The target is the ribosomal silencing factor RsfS from Bacillota.

Target sequence: MSFELAKRIATILDDKKAQGIEVIDISGISQLADYFIICSGTSSTHVKALADEVEFQIGGKDCETGFHKEGYGSATWVLLDYRDVIVHIFFGETRDFYNLEHLWTDGKKIDWKNH

Starting minibinder sequence: RKISKKNLKKLREFLRKMLKNLYTFFKAENDAKVKLMSEEDEDELFNMIVDPDYTTDDIIDFMEEKFGIELDEEGRSELRAMIRLMFLLAGRR

The predicted pose of the binder on its target:
């Protein structure tokens, strides 16, 4: 179930001190994905470390994952696409400027820690 | 496939924000050659994003041409993150 994946990813990010973690249920809006996870790192180095840890713990141990990773080099906005769960890791003002949380206003914020 | 009018409006709003931000960024790095996209170019780009026959690379190639820039793979990857978000709003991958 994709929620279990989303919770596991959010827990990894929280353990690595990601800021402002939001899990948003977008399954009612998109037929292509169930959850967004949105968070921030405190530096581009922190963003890379967050992405690395998620990929290390979640990424396929085989070479055929269907996974996409974009934006890692500059680490201002890193996308990790696990198909049902899409992870967005930001550094700096880019998160507020694009305001992804409001872009999907029909999405439902999830209290992921209490599940 | 089943793209709501609300999602298409959000897509258009996001696209305009992205293009403005990119123009400002590219202008600061290379003032002499960077161009602002016309409304016609923006409309064409929007249509490419909603059309599943166009790849992320096709869209980036169009953007490079219209901004008058050349991106390395790191820069192209940054754009792919933004484009893939827009694909989800458009109901495609």
């Amino acid at each position: 179930m994709s929620f279990e994946l989303a919770k596991r990813i959010a827990t990894i990010l929280d353990d690595k001190k990601a800021q402002g973690i939001e899990v948003i249920d977008i399954s009612g809006i998109s037929q292509l994905a169930d959850y967004f996870i949105i968070c921030s790192g405190t530096s581009s180095t922190h963003v890379k470390a967050l992405a690395d840890e998620v990929e290390f713990q979640i990424g396929g141990k085989d070479c055929e994952t269907g996974f996409h990773k974009e934006g890692y080099g500059s680490a201002t906005w890193v996308l990790l696409d696990y198909r049902d769960v899409i992870v967005h890791i930001f550094f700096g003002e880019t998160r507020d400027f694009y305001n992804l949380e409001h872009l999907w206003t029909d999405g439902k914020k999830i209290d992921w820690k209490n599940h | 496939r089943k793209i709501s009018k609300k999602n298409l409006k959000k897509l258009r709003e996001f696209l305009r924000k992205m293009l403005k931000n990119l123009y400002t960024f590219f202008k600061a790095e290379n003032d002499a050659k960077v161009k602002l996209m016309s409304e016609e170019d923006e409309d064409e780009l929007f249509n490419m994003i909603v059309d599943p026959d166009y790849t992320t690379d096709d869209i980036i190639d169009f953007m490079e041409e219209k901004f008058g820039i050349e991106l390395d793979e790191e820069g192209r990857s940054e754009l792919r993150a933004m484009i893939r978000l827009m694909f989800l709003l458009a109901g495609r991958r």

All structures and binding effects here are computed rather than measured, so they may be mistaken.

Is R84→Y a neutral change for predicted binding? R84, on binder helix 4, lies against target H68 and forms a salt bridge with E70.

Result: No, it is predicted to be beneficial, and this candidate becomes the baseline. Tyrosine spans target H68, E70, L79 and D81 and hydrogen-bonds to D81. Its broad ring may suit this strand surface better, though the binder also shifts position.

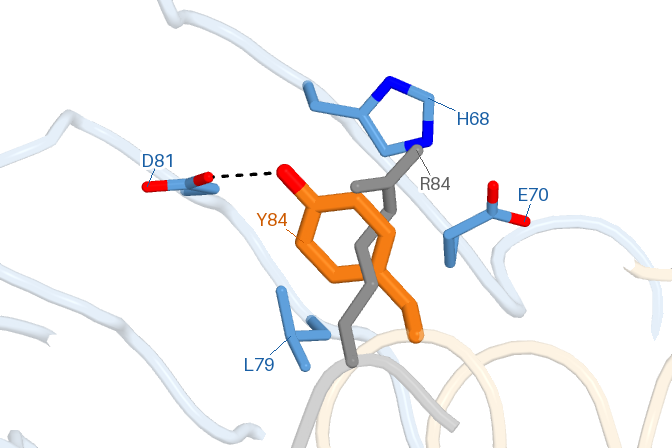
R84→Y beside target H68, E70, L79 and D81, with the old side chain gray, the new one orange and target residues blue. In every panel, a dashed line is a polar contact in that particular model; the discussion ignores those that don't recur across predictions.

Is M82→F harmful or helpful? M82, on binder helix 4, rests against target W77 and Y98.

Result: Helpful, according to the prediction, and it joins the baseline. Phenylalanine keeps the same partners, and a rigid ring probably fits these aromatics better than flexible methionine does.

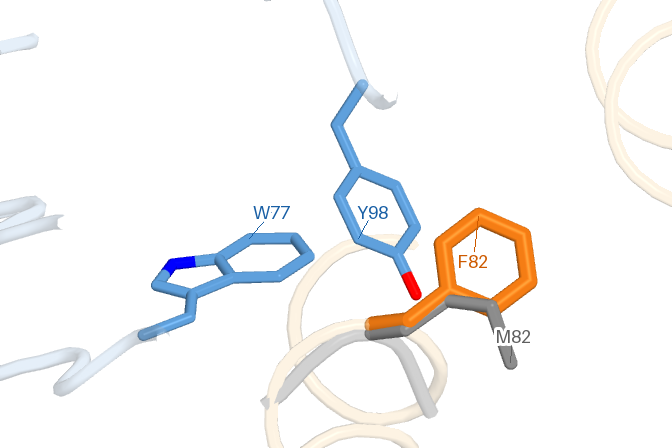
M82→F with target W77 and Y98.

If we make R1→L + E78→L, do we lose predicted affinity? The binder's N-terminal R1 touches target Q31, while E78 on helix 4 hydrogen-bonds to target T76 and Y98.

Result: Yes, predicted affinity falls sharply, and the baseline stands. L1 only grazes target L32, and L78 lies against target T76, W77 and Y98. Leucine cannot replace glutamate's hydrogen bonds, but either mutation could be responsible.

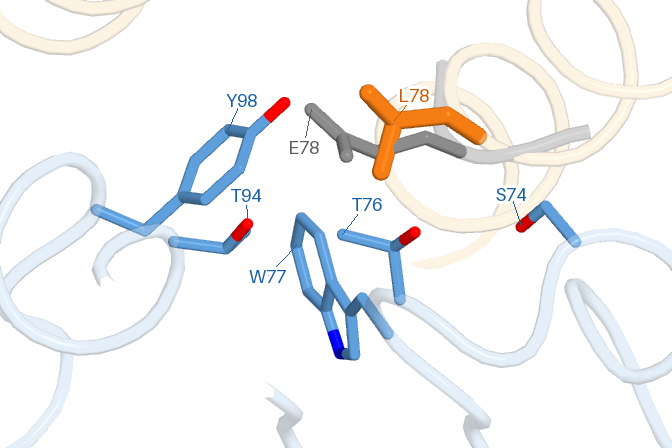
E78→L with target T76, W77 and Y98.

Does F82→Y leave modelled binding intact? The binder's F82 sits against target W77 and Y98.

Result: No, it severely impairs modelled binding and is dropped. Tyrosine keeps both partners, but binder helix 1 loses contacts with target F97, W104 and D106. The added hydroxyl may be hard to accommodate at this aromatic patch.

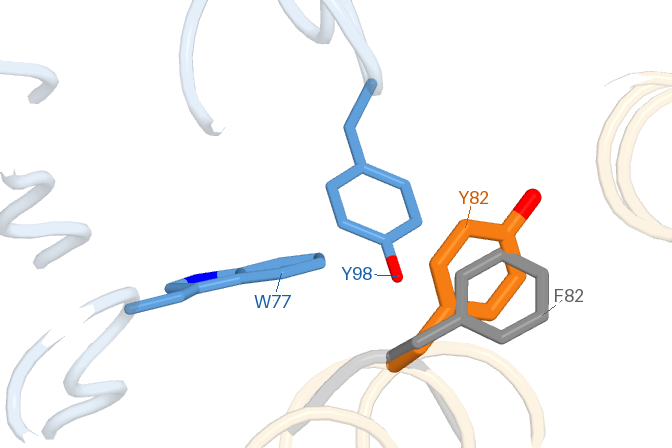
F82→Y with target W77 and Y98.

How does R1→G + E74→D compare with the baseline? Binder R1 touches target Q31, and E74 on helix 4 touches target S74.

Result: It is expected to outperform the baseline, and both mutations are carried forward. G1 scarcely reaches Q31, while D74 stays against S74. The contacts do not explain the gain, and neither mutation can be credited alone.

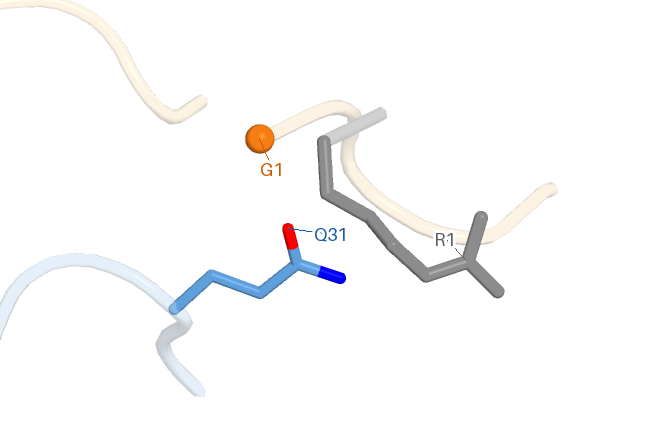
R1→G with target Q31.

What verdict would you give L22→N + L85→F? L22 on binder helix 1 touches target F97, and L85 on helix 4 nestles among target F36, W77 and L100.

Result: Very unfavourable; predicted binding goes far down, and neither is kept. N22 has no stable partner, while F85 additionally reaches target L79, H88 and L103. Lost hydrophobic contact at F97, crowding by the larger ring, or both could be the cause.

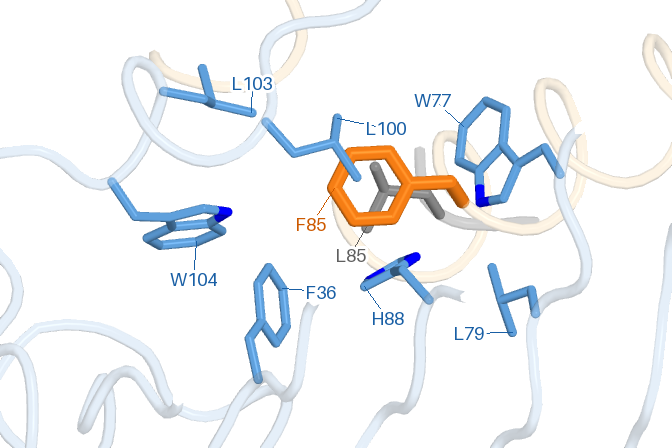
L85→F among target F36, W77, L79, H88, L100 and L103.

Is F14→W a neutral change for predicted binding? F14, on binder helix 1, leans on target L103.

Result: Yes, it is predicted to be neutral, so the baseline keeps F14. Tryptophan also reaches target L100 and W104, suggesting room for a larger ring but little reward for it.

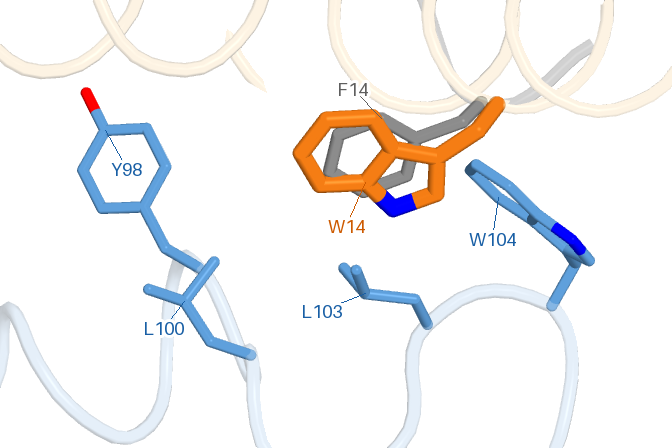
F14→W with target L100, L103 and W104.

Is F82→Y + L88→V harmful or helpful? On binder helix 4, F82 meets target W77 and Y98, and L88 meets target I86.

Result: Harmful, the prediction suggests, and the baseline is unchanged. Both new residues keep those partners, but helix 1 loses contacts with target G28 and W104. Tyrosine is the likelier culprit, since it hurts alone on an earlier baseline.

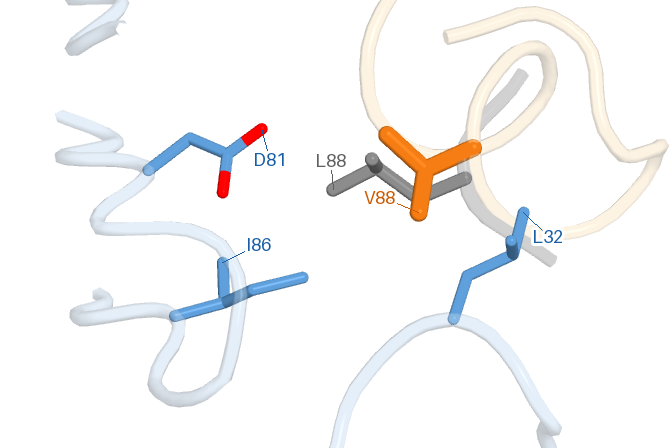
L88→V with target L32, D81 and I86.

If we make S77→D, do we lose predicted affinity? S77, on binder helix 4, hydrogen-bonds to the backbone of target G71 and S74.

Result: No, predicted affinity holds about level, and S77 stays. Aspartate touches target G71 and bonds to the backbone of G73 and S74. This loop seems to accept either small polar partner.

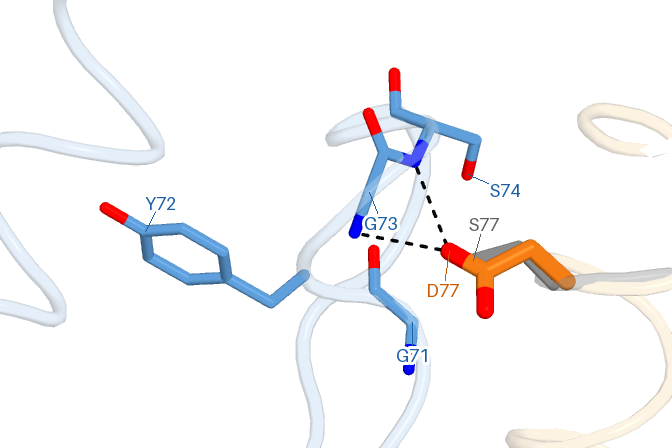
S77→D beside the target loop from G71 to S74.

Does R80→Y leave modelled binding intact? R80, on binder helix 4, lies against target E70.

Result: No, it impairs modelled binding and is set aside. Tyrosine still touches E70, but the binder loses backbone hydrogen bonds at target G28, Q31 and W104. Arginine's positive charge may better complement the acidic E70.

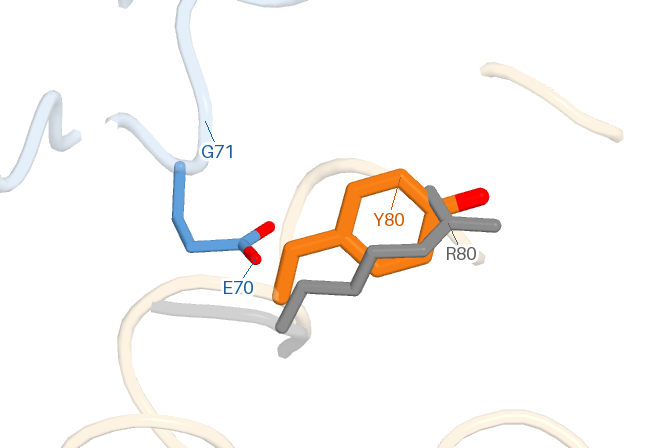
R80→Y with target E70 and G71.

How does Y84→S + L89→Y fare against the baseline? On binder helix 4, Y84 covers target H68, E70, L79 and D81, and L89 touches target W104.

Result: It is expected to underperform badly and is not adopted. S84 merely brushes L79 and loses the hydrogen bond to D81, while Y89 adds target I29 and L103. Removing the ring at 84 plausibly costs much, though Y89 may contribute.

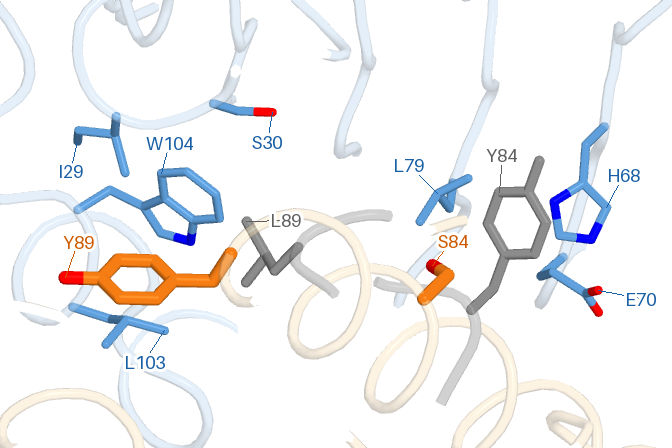
Y84→S + L89→Y with target I29, H68, E70, L79, L103 and W104.

What verdict would you give F14→W + E78→V? Binder F14 touches target L103, while binder E78 lies against target W77 and hydrogen-bonds to T76 and Y98.

Result: Neutral; predicted binding is flat, and the baseline stays. W14 adds target L100, and V78 touches T76 and Y98 without hydrogen bonds. Those bonds appear dispensable here, so their loss alone is a doubtful explanation for the R1→L + E78→L result.

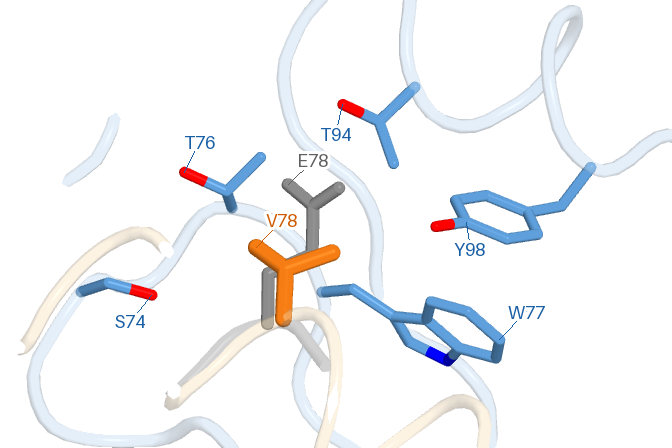
E78→V with target T76, W77 and Y98.

Is F82→W + G91→W neutral for predicted binding? Binder F82 rests on target W77 and Y98, and G91, in the binder's tail, hardly contacts target L32.

Result: No, it is predicted to be strongly detrimental, and both are discarded. W82 keeps the aromatic partners, W91 finds no lasting contact, and hydrogen bonds to target G28, Q31 and W104 disappear. Extra bulk at either position may disturb how the binder sits.

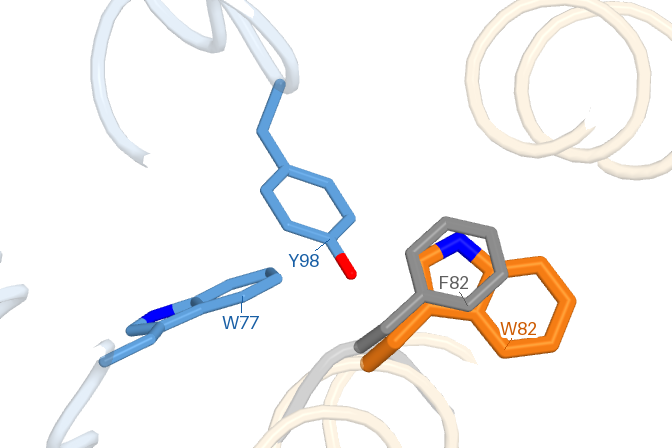
F82→W with target W77 and Y98.

Is N7→M harmful or helpful? N7, on binder helix 1, hydrogen-bonds to the backbone of target G28.

Result: Neither, by the prediction, so N7 remains. Methionine settles against target I29, while binder K10 and L11 lose their hold on target W104. The gains and losses may roughly cancel.

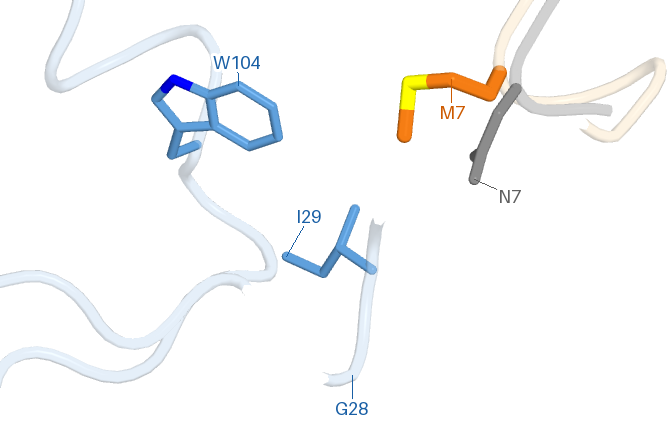
N7→M with target G28, I29 and W104.

If we make A81→S, do we lose predicted affinity? A81, on binder helix 4, sits against target W77.

Result: No, predicted affinity is kept but not improved, and the baseline retains A81. Serine adds hydrogen bonds to the backbone of target E70, G71 and W77, which perhaps only repay the cost of taking its hydroxyl out of water.

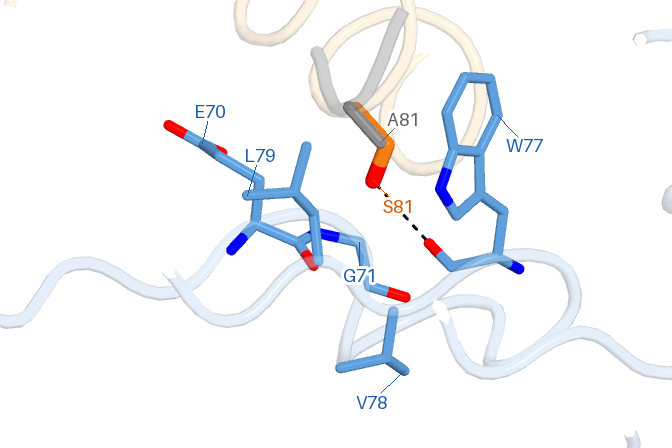
A81→S with target E70, G71 and W77.

Does K10→Q leave modelled binding intact? K10, on binder helix 1, touches target W104, makes a backbone hydrogen bond with it, and forms a salt bridge with target D106.

Result: Yes, modelled binding is essentially untouched, and the baseline stands. Glutamine still touches and hydrogen-bonds to W104, so the salt bridge seems to matter little.

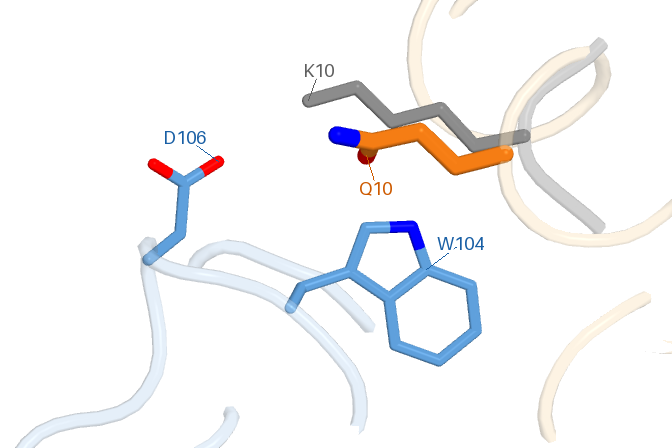
K10→Q with target W104 and D106.

The best candidate overall carries R1→G + E74→D + M82→F + R84→Y. It is predicted to bind far better than the starting design, with a confidently modelled interface.

Final sequence: GKISKKNLKKLREFLRKMLKNLYTFFKAENDAKVKLMSEEDEDELFNMIVDPDYTTDDIIDFMEEKFGIELDEDGRSELRAFIYLMFLLAGRR

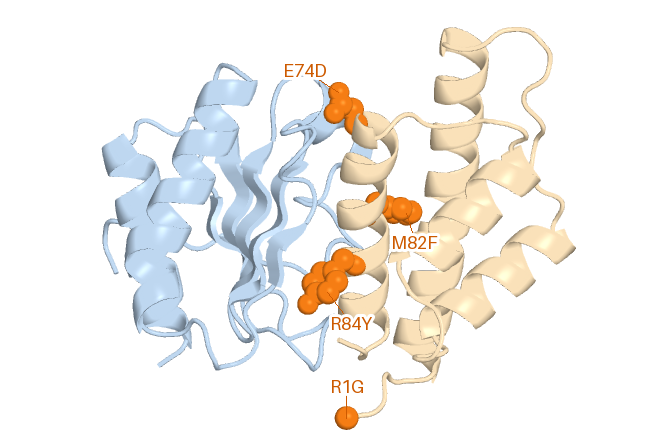
The final complex, with the target pale blue, the binder pale orange and the side chains that differ from the start as orange spheres.

The predictions favor a binder whose helix 4 lays hydrophobic side chains across the target's strands and nearby Y98, while helix 1 covers target F97, L103 and W104. The clearest preferences are tyrosine at binder position 84, reaching target D81, and phenylalanine at 82, against target W77 and Y98. They also favor keeping binder R80 beside target E70. Binder L22, L85, L88 and L89 are sensible to retain, although each is mutated only as part of a pair. Likewise, G1 and D74 are favored only as a combination.

Other binder positions look more forgiving: 14 accepts a larger aromatic, 77 and 81 accept small polar side chains, 7 takes methionine, 10 takes glutamine, and 78 takes valine alongside W14. The predictions argue against tyrosine at 80 or 82 and, less certainly, against shrinking 84 or adding bulk at 82, 85 or 89. Touching more of this target does not by itself improve predicted binding.